# Changing a nanobody against nucleoid-associated protein A2Y83_04975

The target, bacterial nucleoid-associated protein A2Y83_04975: MFNKLKQFKDMRDQAKQMQNALSKETAEGTGAWGKVKVTMDGNMEIIKLEIADEMMANKEKLADGIKDAHKDAMKRIQKIMAKKMQEMGGFGNFPWLS

The starting binder, a 122-residue nanobody: QVQLQESGGGLVQAGGSLRLSCAASGTGFIILASGWYRQAPGKEREFVATIFSAGVTAYADSVKGRFTISRDNAKNTVYLQMNSLKPEDTAVYYCAVVAKLTGSLKGALLYWGQGTQVTVSS

The starting site centered on a target helix. The binder's CDR2 lay along it, with Phe52 against target Gln78, Met81, Ala82 and Met85, while binder Ser53 and the Ala54 backbone hydrogen-bonded to Gln78. At a target loop, CDR1's Leu32 met Met44 and CDR3's Lys100 formed a salt bridge with Glu45.

All structures and binding outcomes here were computed, not measured. Numbering is sequential along each chain and follows no antibody scheme.

## Candidate 1: L32F+F52W+A58H

When L32F+F52W+A58H was introduced, predicted binding weakened, and the starting design remained the incumbent. No reliable pose emerged. All three changes enlarged side chains already touching the target, at Met44 or along the helix, so crowding was a plausible cause.

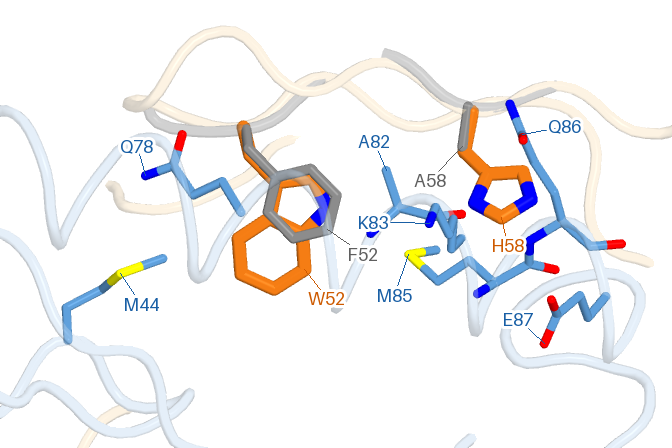
F52W and A58H laid onto the earlier pose near target Gln78, Ala82 and Met85, with old side chains gray, new ones orange and target residues blue. In every panel, a dashed line is a polar contact in that particular model; the text counts only contacts that most of the models share.

## Candidate 2: A33F+S53T+K106V+L110F

Given A33F+S53T+K106V+L110F, the candidate was expected to surpass the incumbent in binding, and replaced it. In a shifted pose, binder Phe33 reached target Phe91 and binder Val106 met target Arg12; neither position had held a steady contact before. Binder Leu110 had only grazed target Ala15, whereas Phe110 rested against target Met18 and Phe91.

Binder Thr53 preserved the bond to target Gln78, and framework Tyr37 and Asp61 gained hydrogen bonds to the target's Phe91 backbone and Gln86, respectively. Burying aromatic rings together probably helped, though no single change could be credited.

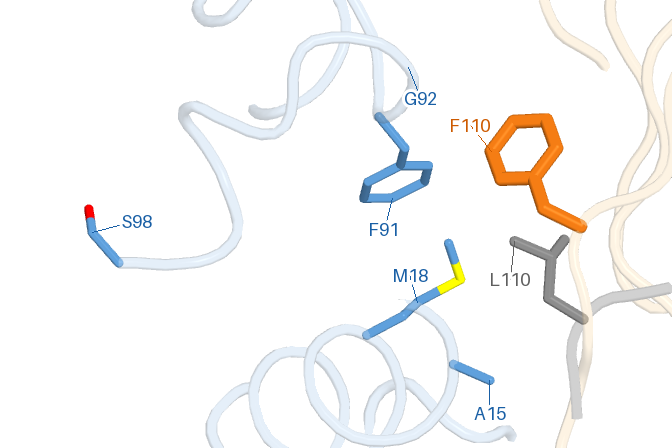
L110F beside target Ala15, Met18 and Phe91.

## Candidate 3: T53S+A54G

Edited by T53S+A54G, the binder was predicted to bind much less strongly, and could not be placed with confidence. Both positions had hydrogen-bonded to target Gln78. Serine had managed that in the starting design, so glycine may have loosened the CDR2 turn, although it was never tested alone.

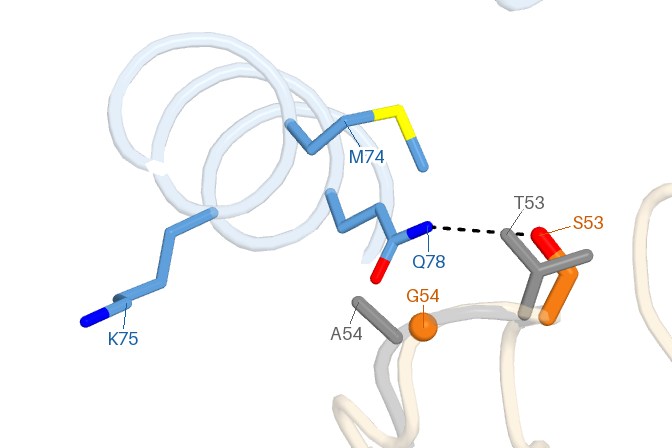
T53S and A54G near target Met74, Lys75 and Gln78.

## Candidate 4: F52H+Y59K

The modelled affinity of F52H+Y59K was far below the incumbent's, with no dependable pose. Binder Phe52 had covered a methionine-rich patch, which the smaller, more polar histidine probably suited poorly. Binder Tyr59 had bonded to target Gln86 through its backbone, leaving lysine's role unclear.

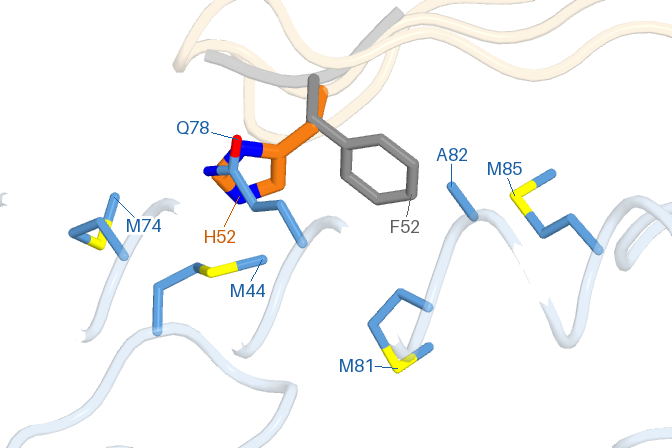
F52H laid onto the earlier pose among target Gln78, Met81, Ala82 and Met85.

## Candidate 5: F52Y+T53N+F110L

F52Y+T53N+F110L was computed to be highly unfavorable for binding, and its placement was uncertain. It added a hydroxyl at the helix patch, reshaped a hydrogen-bond partner of target Gln78 and removed the ring that had met target Met18 and Phe91. Any of these could have contributed.

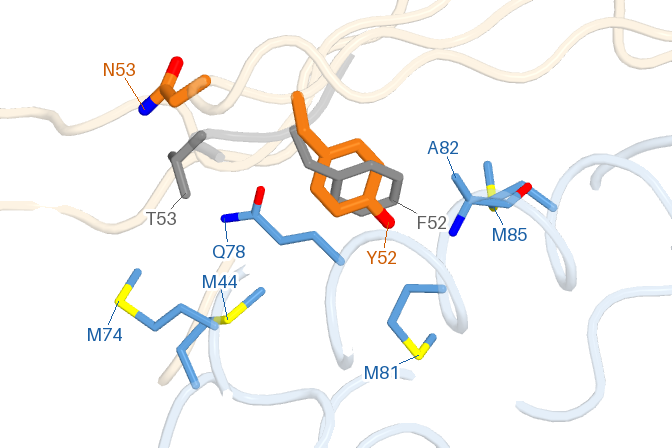
F52Y and T53N near target Gln78, Met81 and Met85.

## Candidate 6: A58V+Y59F+V98A

A58V+Y59F+V98A: a better predicted binder, and the new incumbent. Binder Ala58 had touched only target Ala82, while valine also reached Met85 and Gln86, plausibly filling spare room along the helix. Binder Phe59 merely brushed Gln86, where tyrosine had made a backbone hydrogen bond, and Ala98 gave up valine's contact with target Met18. The added packing may have outweighed those losses.

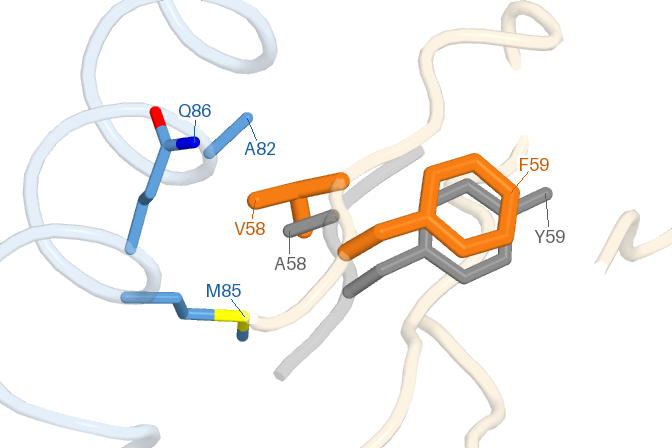
A58V and Y59F beside target Ala82, Met85 and Gln86.

## Candidate 7: T50A+F52G+F110N

When T50A+F52G+F110N went into the incumbent, predicted binding weakened. Binder Gly52 barely reached target Gln78, abandoning the ring's broad helix contact. Binder position 50 traded target Met85 for Phe91, and position 110 kept target Phe91 but lost Trp96. Reduced hydrophobic burial was the likely cost.

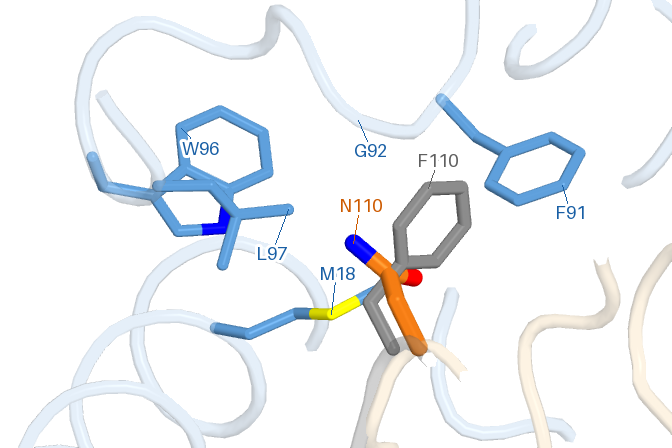
F110N near target Met18, Phe91 and Trp96.

## Candidate 8: F52G+F59Y+A108N+F110Y

Given F52G+F59Y+A108N+F110Y, binding was expected to fall far short of the incumbent's. No trustworthy pose was available to explain why. The binder had again lost its Phe52 ring, and had gained polar groups at positions that faced target Met18, Phe91 and Trp96.

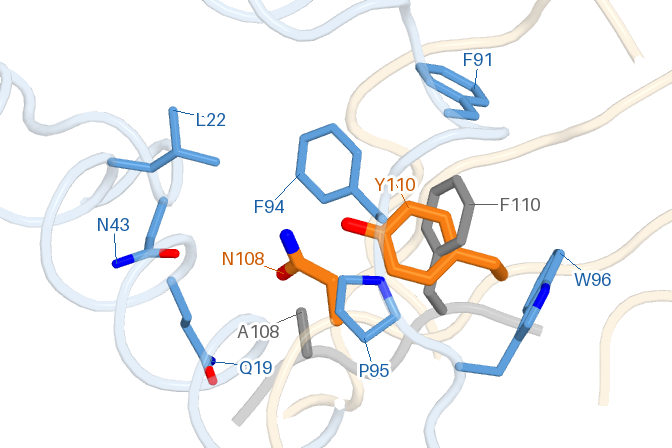
F110Y and A108N with target Gln19, Phe91, Phe94 and Trp96.

## Candidate 9: K100A+G103T

With K100A+G103T, the nanobody was predicted to bind much more strongly, and both changes were kept. Binder Ala100 surrendered the salt bridge to target Glu45, while Thr103 only skimmed target Met44 and Met74, where glycine had made no steady contact.

Those local contacts did not explain the gain. Elsewhere, binder Leu32, Phe33 and Ala96 picked up target Met44, Phe94 and Trp96, respectively, suggesting that CDR3 had settled differently and improved the wider fit.

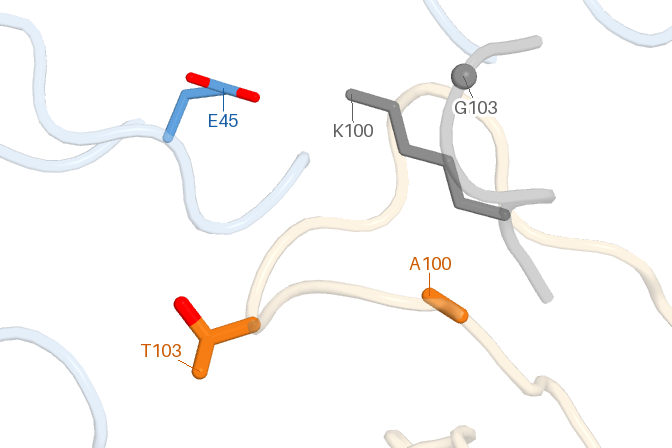
K100A and G103T with target Glu45.

## Candidate 10: T53L+L105F+V106F+F110A

For T53L+L105F+V106F+F110A, computed affinity was much lower than the incumbent's. Binder Leu53 exchanged the hydrogen bond to target Gln78 for contact with Met74. Binder Phe105 kept target Asn43 but traded Met44 for Met81, and binder Phe106 left Asn43 and Glu45 for Gln19.

Binder Phe110 had engaged target Met18, Phe94, Pro95 and Trp96 and bonded to the Leu97 backbone; alanine simply touched Leu97. Weakening several anchors together probably explained the drop.

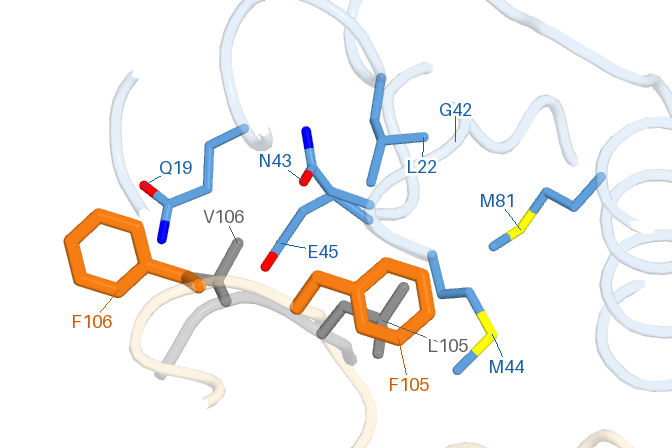
L105F and V106F near target Gln19, Asn43, Glu45 and Met81.

## Candidate 11: F52S+L105T+V106S

F52S+L105T+V106S was strongly unfavorable for predicted binding and yielded no convincing pose. Small hydroxyl-bearing residues replaced hydrophobic ones at both the target helix and its Asn43–Glu45 loop, presumably leaving too little packing at either.

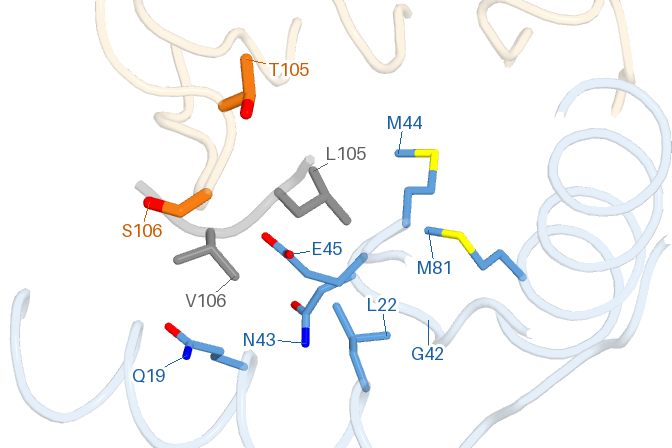
L105T and V106S laid onto the earlier pose beside target Asn43, Met44 and Glu45.

## Candidate 12: V56T+S104H+Y111F

V56T+S104H+Y111F: a far worse binder in the prediction. Binder Thr56 still met target Gln78 and Lys79, and binder Phe111 still met target Leu97. Binder His104, however, lost serine's hydrogen bonds to target Glu45 and the Asn43 backbone, and contacts with target Phe94 and Pro95 thinned. The missing bonds were the clearest suspect.

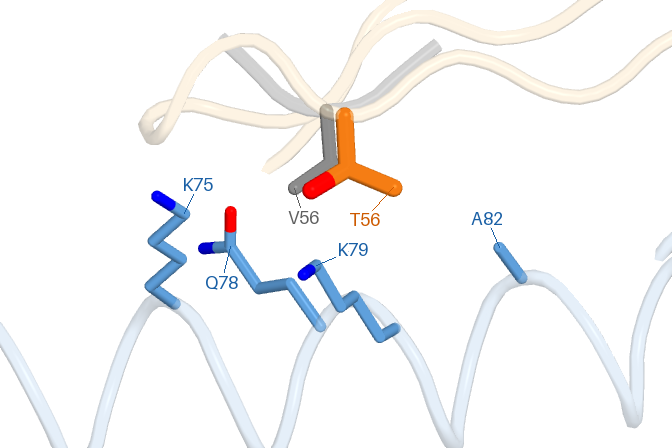
V56T beside target Lys75, Gln78 and Lys79.

## Candidate 13: F33L+F110H

Introducing F33L+F110H weakened modelled binding. Binder Leu33 touched target Phe91 instead of Met85 and Phe94, and binder His110 retained only Phe94. The backbone bonds from binder positions 110 and 112 to target Leu97 also disappeared, suggesting that the phenyl rings had helped hold this target segment in place.

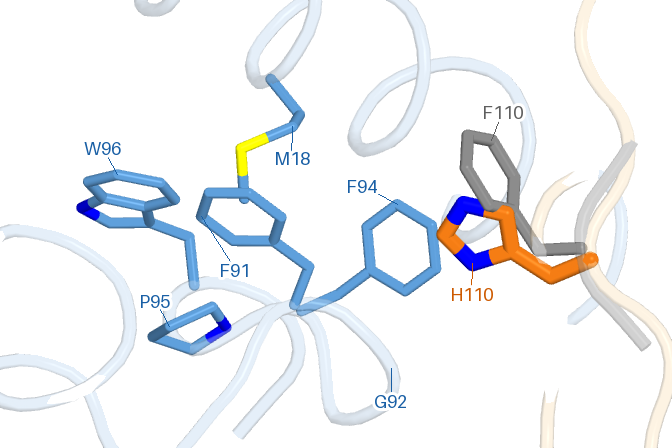
F110H among target Met18, Phe94, Pro95 and Trp96.

## Candidate 14: F33W+L105E

Given F33W+L105E, the candidate was expected to trail the incumbent in binding. The pose shifted, with binder Trp33 keeping target Met85 but exchanging Phe94 for Phe91. Binder Glu105 lost leucine's packing against target Asn43 and Met44, along with its backbone bond. A negative charge may have been unwelcome so near target Glu45.

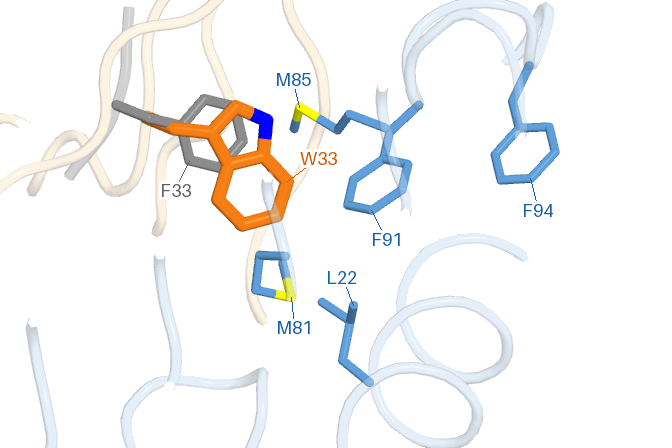
F33W near target Met85, Phe91 and Phe94.

## Candidate 15: F52Y+F59M

Edited by F52Y+F59M, the binder was predicted to hold the target far less strongly. Binder Met59 preserved the incumbent's backbone bond to target Gln86, but Tyr52 lost target Ala82 and Met85. Framework hydrogen bonds to target Phe91 and Leu97 went too. The extra hydroxyl plausibly disturbed a close, nonpolar fit.

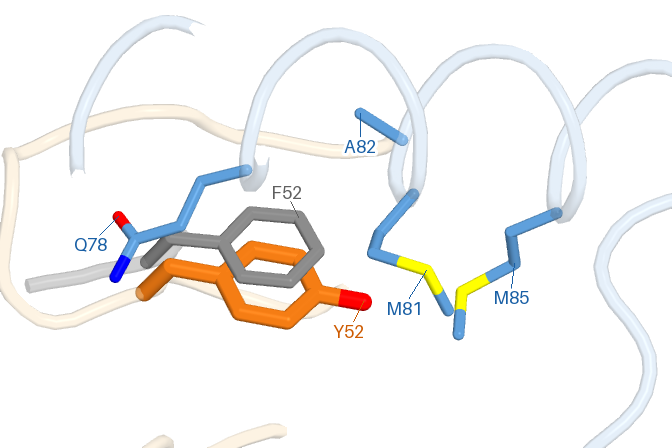
F52Y with target Gln78, Met81, Ala82 and Met85.

## Candidate 16: F33P+T103G+V106K+F110L

The computed affinity of F33P+T103G+V106K+F110L was far lower than the incumbent's. Binder Gly103 and Lys106 largely kept their predecessors' contacts, but Pro33 and Leu110 each touched only target Trp96. New bonds from the CDR3 backbone to target Gln19 apparently could not offset the lost aromatic packing.

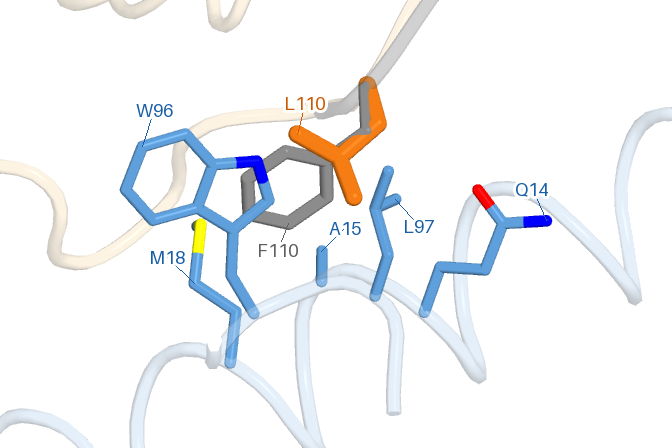
F110L near target Met18, Trp96 and Leu97, with the old binder laid onto the new pose.

## The resulting design

Candidate 9 was the best overall, with predicted binding far better than the start's. It carried A33F+S53T+A58V+Y59F+V98A+K100A+G103T+K106V+L110F.

Its sequence: QVQLQESGGGLVQAGGSLRLSCAASGTGFIILFSGWYRQAPGKEREFVATIFTAGVTVFADSVKGRFTISRDNAKNTVYLQMNSLKPEDTAVYYCAVAAALTTSLVGALFYWGQGTQVTVSS

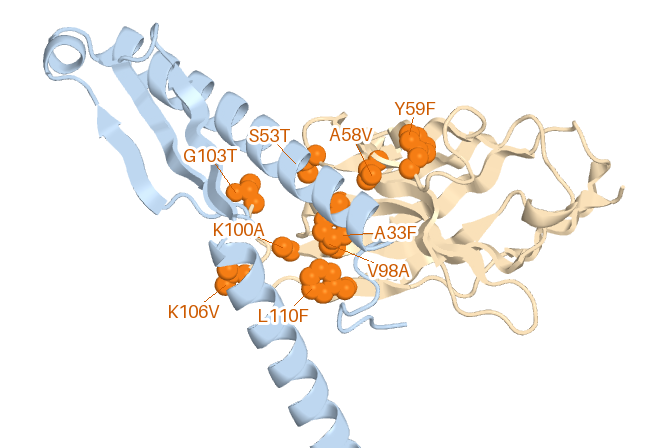
The whole final complex, with the target pale blue, the binder pale orange and side chains differing from the start as orange spheres.

## What this target wants

Along the target helix, the predictions favored phenylalanine at binder position 52, supported by compact valines at 56 and 58, with Thr53 and the Ala54 backbone bonding to target Gln78. Around target Phe91–Leu97, they favored phenylalanines at binder positions 33 and 110, backed by framework Tyr37 and Trp112. At the target's Asn43–Glu45 loop, they favored a small hydrogen-bonding serine at binder position 104 and aliphatic residues at 105 and 106. The original salt bridge was dispensable.

Because changes always came in groups, individual preferences remained inferences. Still, the predictions argued against replacing binder Phe52 or Phe110, even with other aromatics, and against glycine at 54, bulk at 104 or polar side chains at 105.